# Fitting a minibinder to single-stranded DNA-binding protein

This site on single-stranded DNA-binding protein posed a mixed chemical problem. Its strands offered backbone groups for hydrogen bonding and exposed hydrophobic side chains, but acidic and basic residues lay close by. An 89-residue minibinder had to cover the greasy surface while accommodating both kinds of charge.

Target sequence: MNKVFLIGNLTKDPELASTNSGIKFCRFTLAVSRSYSKDGKRETDFLPVVVWRAQADNCARYLKKGSKAAISGSIQTRSYDTQDGSRRYVTEIAADEVQFLSTRSDENGSDDVDFDDLKPIDEDLPF

Starting binder: GPEPDPNVIVAAPVDDLRNPRMRRRTIRILRRFARRRGYRMRTSFRDFSELPPYVRRALEEGRLASAQDNDPGVFLHIETTRLTPEELQ

The predicted pose of the binder on its target:
Amino acid sequence: MNKVFLIGNLTKDPELASTNSGIKFCRFTLAVSRSYSKDGKRETDFLPVVVWRAQADNCARYLKKGSKAAISGSIQTRSYDTQDGSRRYVTEIAADEVQFLSTRSDENGSDDVDFDDLKPIDEDLPF
Amino acid sequence: GPEPDPNVIVAAPVDDLRNPRMRRRTIRILRRFARRRGYRMRTSFRDFSELPPYVRRALEEGRLASAQDNDPGVFLHIETTRLTPEELQ
Repeated sequence: MNKVFLIGNLTKDPELASTNSGIKFCRFTLAVSRSYSKDGKRETDFLPVVVWRAQADNCARYLKKGSKAAISGSIQTRSYDTQDGSRRYVTEIAADEVQFLSTRSDENGSDDVDFDDLKPIDEDLPF
Repeated sequence: GPEPDPNVIVAAPVDDLRNPRMRRRTIRILRRFARRRGYRMRTSFRDFSELPPYVRRALEEGRLASAQDNDPGVFLHIETTRLTPEELQ
């Protein structure tokens, strides 16, 4: 079993769609800058995310290009056949939960309001 | 006892983890998110050579849950472990 917890920014507006059986889903890509490379240069990961059912509508309604979101989910691989007869594999993150984190309106000094919750970080490091 | 779960990936934008104020907020959000899913998230600062081999490998492959935070080669290491039944009570 795998589990993924990420924060990133949408690279484009999300895409809402439905399966043939009418199940809604929303797809978007998160950009997450890496903290390390061998050359000290920053690289960015582009992580495809899929959100199902009720959360899909919320994502499509409230997220847009540049929005920051937190994701809880798991990595899934799916495959499909091209018309050439070759098989293609797609890796994406199937979200269990999406939390909307950013708007430009959040920048207005509100990032300090949850100082009471910073105590776990101010605890000595676990080692 | 609880051990780091090697199949848990944590990622956040490096700029959110380099700034001390944004880092606190970012870690708080991720920690709450992980706790809702039954995980404890711990953070520590370590030299690259002190990181577990699987973390070093993930950093080199760009798949990582940790973020570099300091100029002198010190890394913010993030570990997640599954909460035990005792901790859930």

All structures were generated computationally, and the effects on binding were predicted from them rather than measured. Each step made one swap in the current lead, meaning the best-ranked binder so far.

## 1. Binder position 47

Swapping aspartate 47 to arginine raised predicted affinity, and the variant became the current lead. Neither side chain held a steady target contact from this loop. The pose shifted, however, and binder Val14 gained a hydrogen bond from its backbone to target Ser33, so the charge reversal may have helped indirectly.

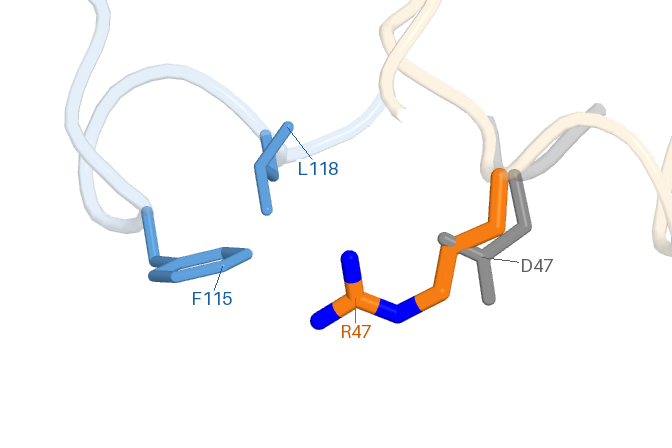
Aspartate 47 (old side chain, gray) to arginine (new, orange), with target Phe115 and Leu118 (blue) and the old binder laid onto the new pose. In every panel, a dashed line is a polar contact in that particular model; the text follows the consensus of the predictions, so the two can differ.

## 2. Binder position 61

Glutamate 61 to methionine ranked far lower and was dropped. The glutamate, in the third helix, had only grazed target Arg34, yet the variant could not be placed reliably on the target. So faint a contact did not explain the fall.

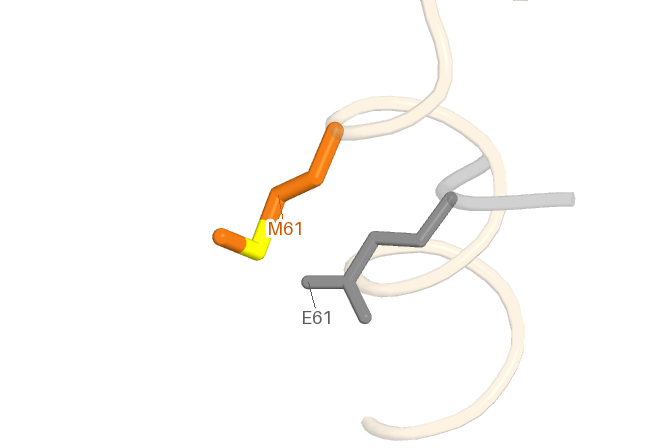
Glutamate 61 to methionine, overlaid on the earlier pose, with no target residue near enough to draw.

## 3. Binder position 10

With valine 10 to asparagine, predicted affinity fell steeply, so valine stayed. It had brushed target Phe5, and the variant had no dependable pose. Its binder neighbors Ile9 and Ala11 paired with the target's backbone, and asparagine, a poorer strand former, may have unsettled that pairing.

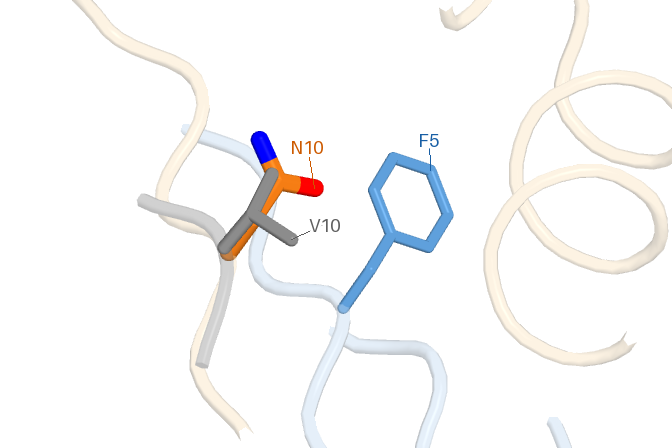
Valine 10 to asparagine, beside target Phe5.

## 4. Binder position 60

Changing glutamate 60 to phenylalanine sent the design far down the ranking, and the current lead stood. This third-helix glutamate had no stable target contact in the lead, while the aromatic variant gave no convincing complex. The contacts left the cause unclear.

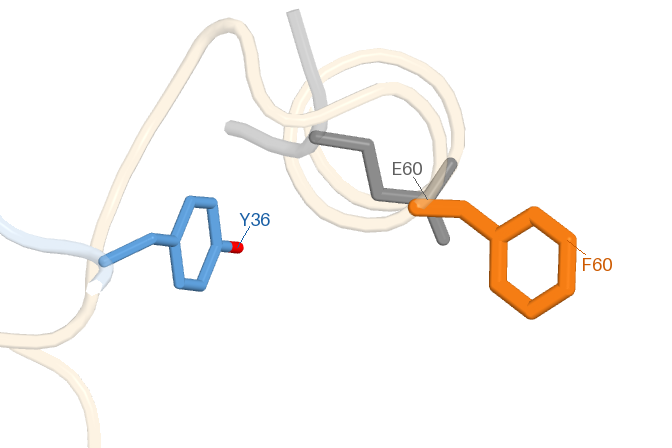
Glutamate 60 to phenylalanine, overlaid on the earlier pose, with target Tyr36.

## 5. Binder position 10

Valine 10 to aspartate ranked far lower and was discarded. A light touch on target Phe5 again gave way to an uncertain pose. Since neutral asparagine also fared badly, losing a hydrophobic, β-branched strand residue seemed a likelier cause than charge alone.

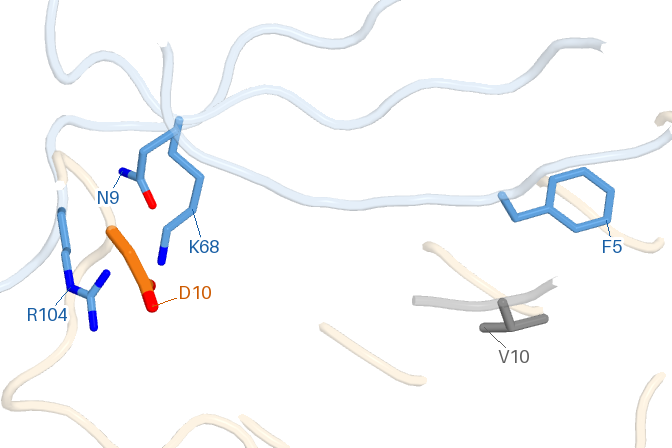
Valine 10 to aspartate, overlaid on the earlier pose, with target Phe5, Asn9, Lys68 and Arg104.

## 6. Binder position 69

Predicted affinity rose sharply with aspartate 69 to glutamate, which was carried forward. The aspartate, in the third strand, had made no lasting target contact. Glutamate paired backbone to backbone with target Ser35 and hydrogen bonded to the backbone of target Ser37, a reach its extra methylene plausibly allowed.

The pose also shifted. Binder Arg18 gained a hydrogen bond to target Ser35, binder Phe48 settled against target Tyr36, and the backbone of binder Gly62 bonded to target Arg34, while binder Ile9 lost its packing against target Val4. The benefit probably reflected this broader hold.

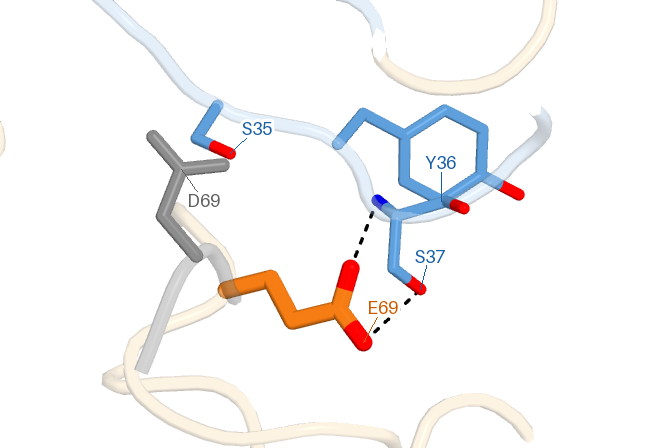
Aspartate 69 to glutamate, with target Ser35, Tyr36 and Ser37 and the old binder laid onto the new pose.

## 7. Binder position 31

Arginine 31 to phenylalanine lowered predicted affinity and was not kept. From the second helix, arginine had hydrogen bonded to the backbone of target Lys119 and rested against target Ile121. The ring, unable to donate that bond, merely skimmed target Leu118. Binder Arg18 also lost its bond to target Ser35, possibly adding to the cost.

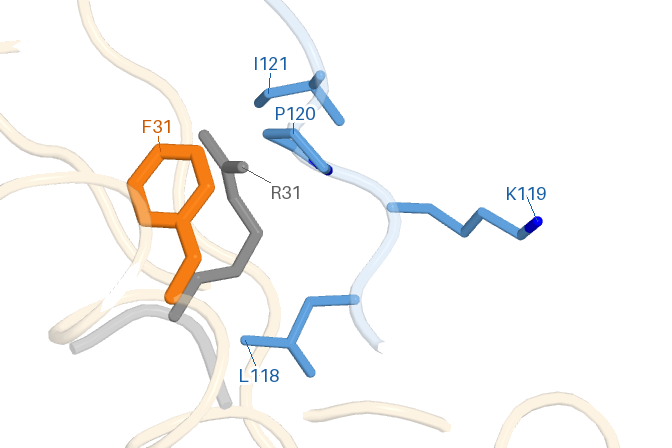
Arginine 31 to phenylalanine, with target Leu118, Lys119, Pro120 and Ile121.

## 8. Binder position 43

The ranking held about level after threonine 43 to valine, leaving the current lead in place. This second-strand position gave up a marginal contact with target Asp124, and binder Met41 came to lie against target Phe5. The hydroxyl appeared dispensable.

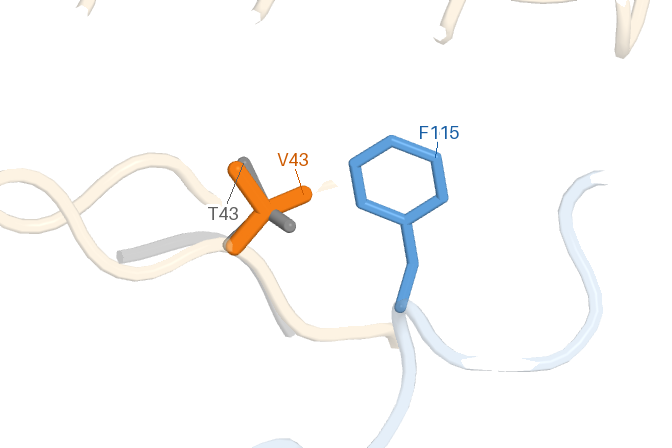
Threonine 43 to valine, with target Phe115 and the old binder laid onto the new pose.

## 9. Binder position 46

Arginine 46 to glutamine left predicted affinity essentially unchanged and was set aside. The second-strand arginine had scarcely reached target Leu125, and glutamine found no regular partner, consistent with a peripheral position. Binder contacts around target Arg34 and Ser35 thinned without evident cost.

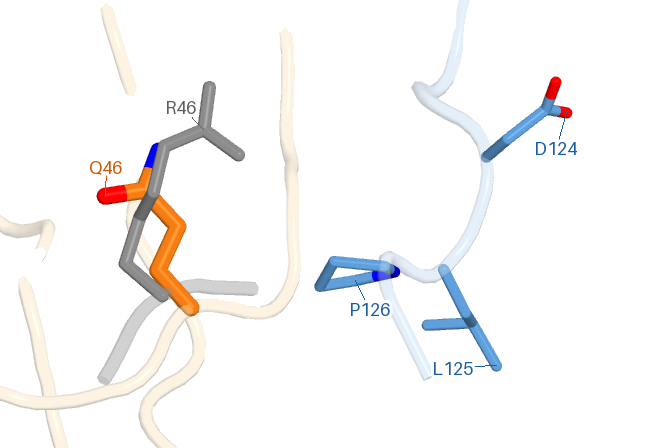
Arginine 46 to glutamine, with target Asp124, Leu125 and Pro126.

## 10. Binder position 33

Phenylalanine 33 to methionine ranked higher and became the current lead. From the second helix, the ring had covered target Phe5, Ala70, Ile71, Ser72, Glu97 and Gln99. Methionine kept all but Gln99, and its flexible hydrophobic chain may have fitted the sheet more comfortably. Binder Arg32 also gained a salt bridge with target Asp116.

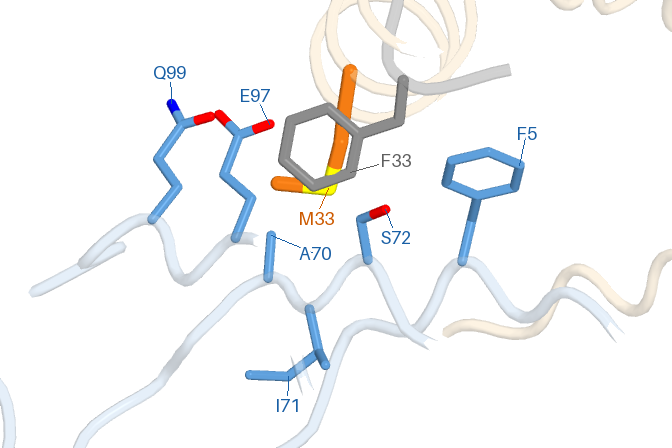
Phenylalanine 33 to methionine, with target Phe5, Ala70, Ile71, Ser72, Glu97 and Gln99.

## 11. Binder position 63

Swapping arginine 63 to glutamate made no real difference to the ranking, so arginine remained. This loop position went from grazing target Arg34 to hydrogen bonding with it through the binder backbone. Binder Arg32 lost its salt bridge, and the charge reversal brought no net advantage.

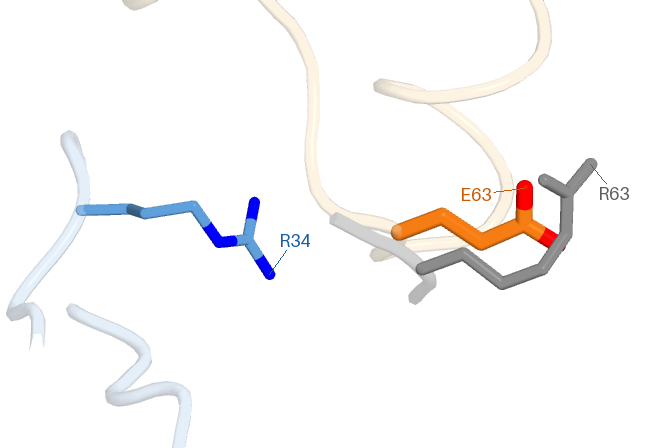
Arginine 63 to glutamate, beside target Arg34.

## 12. Binder position 14

Valine 14 to glutamine ranked alongside the current lead without replacing it. In the first helix, valine had leaned on target Ser33 and Arg34. Glutamine instead lay against target Ser35 and Arg42, hydrogen bonding to the latter. Both bonded to target Ser33 through their backbone, which perhaps mattered more than the side chain.

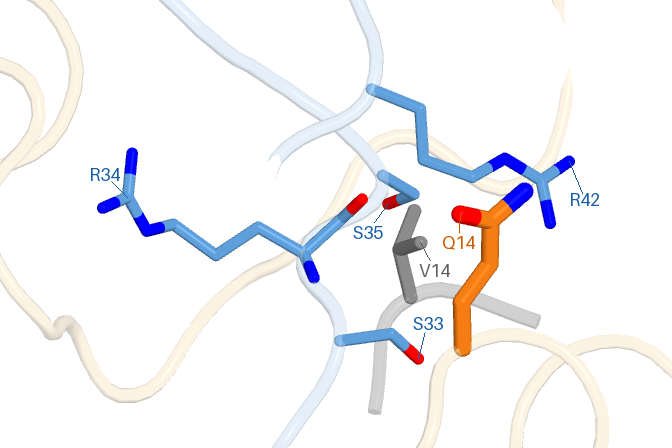
Valine 14 to glutamine, with target Ser33, Arg34, Ser35 and Arg42.

## 13. Binder position 16

Predicted affinity fell heavily with aspartate 16 to leucine, and the swap was rejected. The first-helix aspartate had formed a salt bridge with target Lys68, whereas the variant had no trustworthy pose. Leucine could not complement the lysine's charge, suggesting that this pair helped anchor the binder.

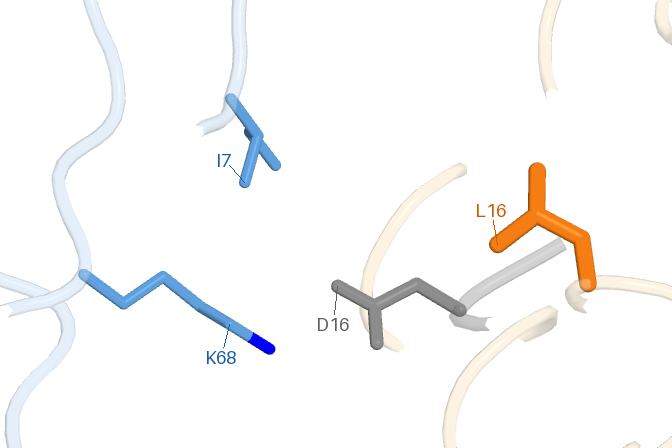
Aspartate 16 to leucine, overlaid on the earlier pose, with target Ile7 and Lys68.

## 14. Binder position 37

Arginine 37 to tyrosine ranked about the same and was not adopted. The second-helix arginine had formed salt bridges with target Asp96 and Glu97, but sat near the positive target Lys3. Tyrosine lay against those residues and target Phe5 and Ser72, hydrogen bonding to Glu97. Added packing and reduced repulsion may have offset the lost bridges.

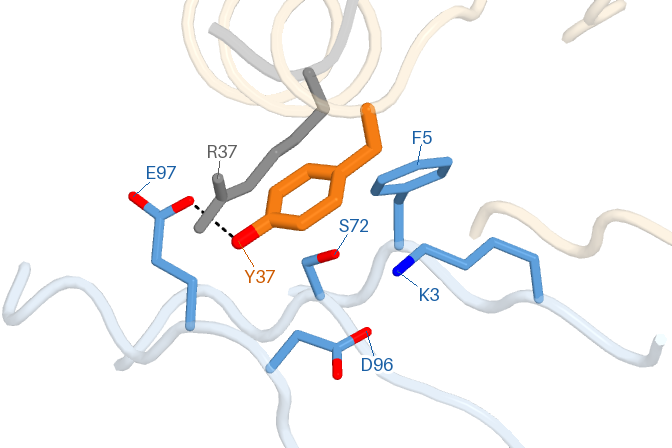
Arginine 37 to tyrosine, with target Lys3, Phe5, Ser72, Asp96 and Glu97.

## 15. Binder position 43

Threonine 43 to valine, now in the Met33 binder, again left predicted affinity flat, and threonine stayed. It had lacked a steady partner, and valine only brushed target Asp122 and Asp124. Binder Ile29 gained packing against target Ile7, while binder Arg37 lost packing against target Asp96.

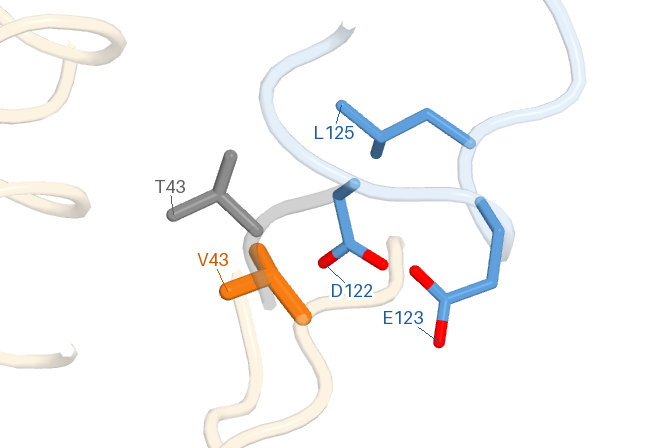
Threonine 43 to valine, with target Asp122, Glu123 and Leu125.

## 16. Binder position 45

The ranking hardly moved with phenylalanine 45 to glycine, so the current lead was retained. Neither residue engaged the target consistently from the second strand, which probably explained why removing an entire ring was tolerated.

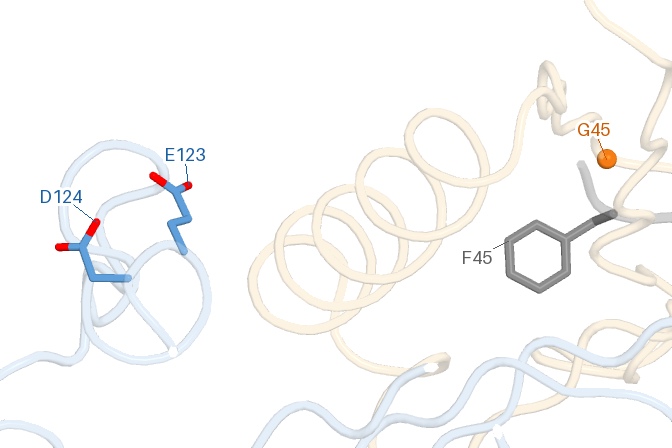
Phenylalanine 45 to glycine, with target Glu123 and Asp124.

## 17. Binder position 37

Arginine 37 to glutamine gave similar predicted affinity and was not carried forward. Glutamine lost the salt bridges to target Asp96 and Glu97, but stayed against target Lys3 and Phe5 and hydrogen bonded to the lysine. As with tyrosine, relief of repulsion may have balanced the lost attraction.

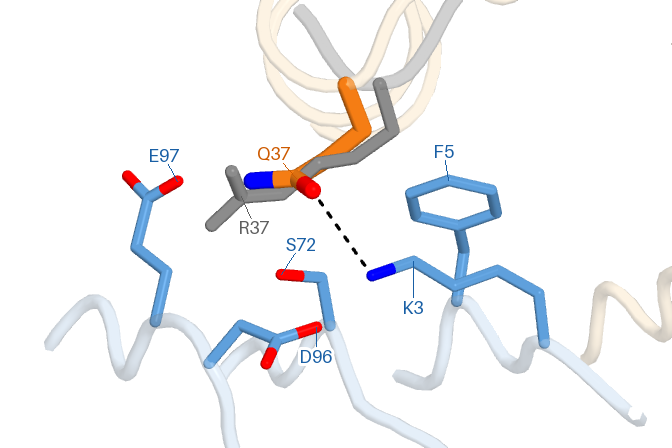
Arginine 37 to glutamine, with target Lys3, Phe5, Ser72, Asp96 and Glu97.

## 18. Binder position 28

After arginine 28 to leucine, the design ranked roughly level, and arginine was kept. This second-helix position traded a salt bridge with target Asp114 for hydrophobic contact with target Leu118, while binder Arg25 met target Phe115. That stretch of the target seemed to accept either chemistry.

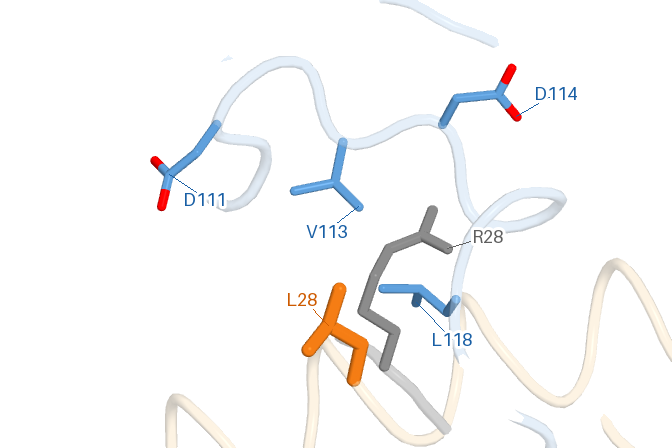
Arginine 28 to leucine, with target Asp111, Val113, Asp114 and Leu118.

## 19. Binder position 14

Valine 14 to alanine left predicted affinity about where it was, and the current lead stood. Alanine preserved the backbone pairing with target Ser33, while its packing moved from target Ser33 and Arg34 to Arg34 and Ser35. Together with the glutamine result, this pointed to a mainly backbone role.

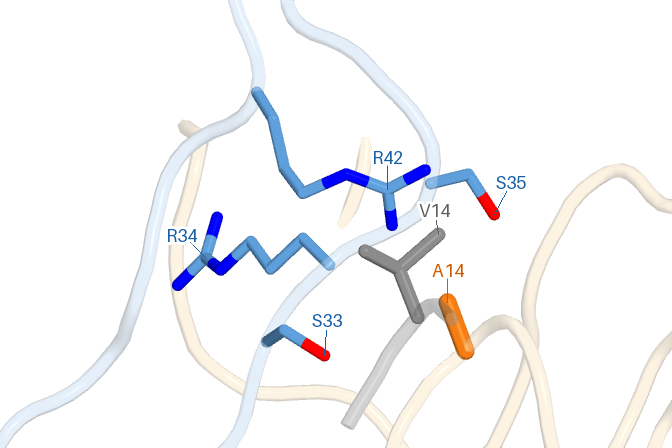
Valine 14 to alanine, with target Ser33, Arg34, Ser35 and Arg42.

## The final design and what the target favored

The best design combined aspartate 47 to arginine, aspartate 69 to glutamate and phenylalanine 33 to methionine. It ranked far higher than the start, with a confidently predicted interface in which binder Arg47 now rested against target Phe127.

Final binder: GPEPDPNVIVAAPVDDLRNPRMRRRTIRILRRMARRRGYRMRTSFRRFSELPPYVRRALEEGRLASAQENDPGVFLHIETTRLTPEELQ

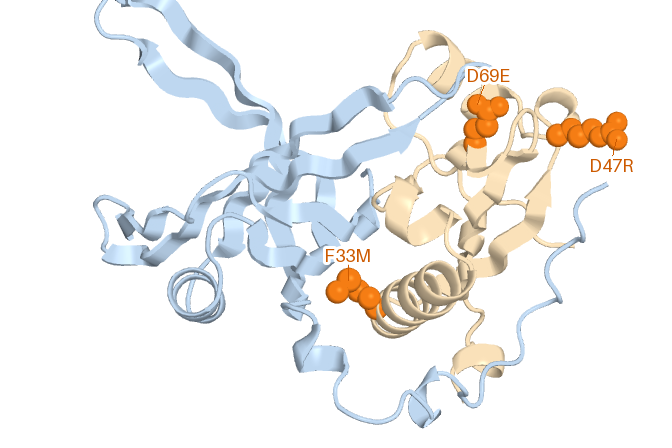
The whole final complex, with the target pale blue, the binder pale orange and side chains that differ from the start as orange spheres.

The predictions favored a binder strand whose residues 7, 9 and 11 paired with the backbone of target Lys3, Phe5 and Ile7, with valine at binder position 10. Binder Val8, Leu30, Met33, Ala34 and Tyr39 supplied a largely hydrophobic cover for target Phe5, with methionine preferred over phenylalanine at 33.

Around that core, they favored an acid at binder position 16 facing target Lys68, glutamate at 69 reaching target Ser37, and arginine over aspartate at 47. Binder positions 14, 28, 37, 43, 45, 46 and 63 tolerated the swaps tried. The bridge from binder Arg32 to target Asp116 looked optional, since several variants lost it and kept their rank.

The binder changes to avoid, by these predictions, were asparagine or aspartate at 10, leucine at 16 and, less severely, phenylalanine at 31. Hydrophobic replacements for binder Glu60 and Glu61 also ranked far lower, so having little target contact did not make a residue safe to swap.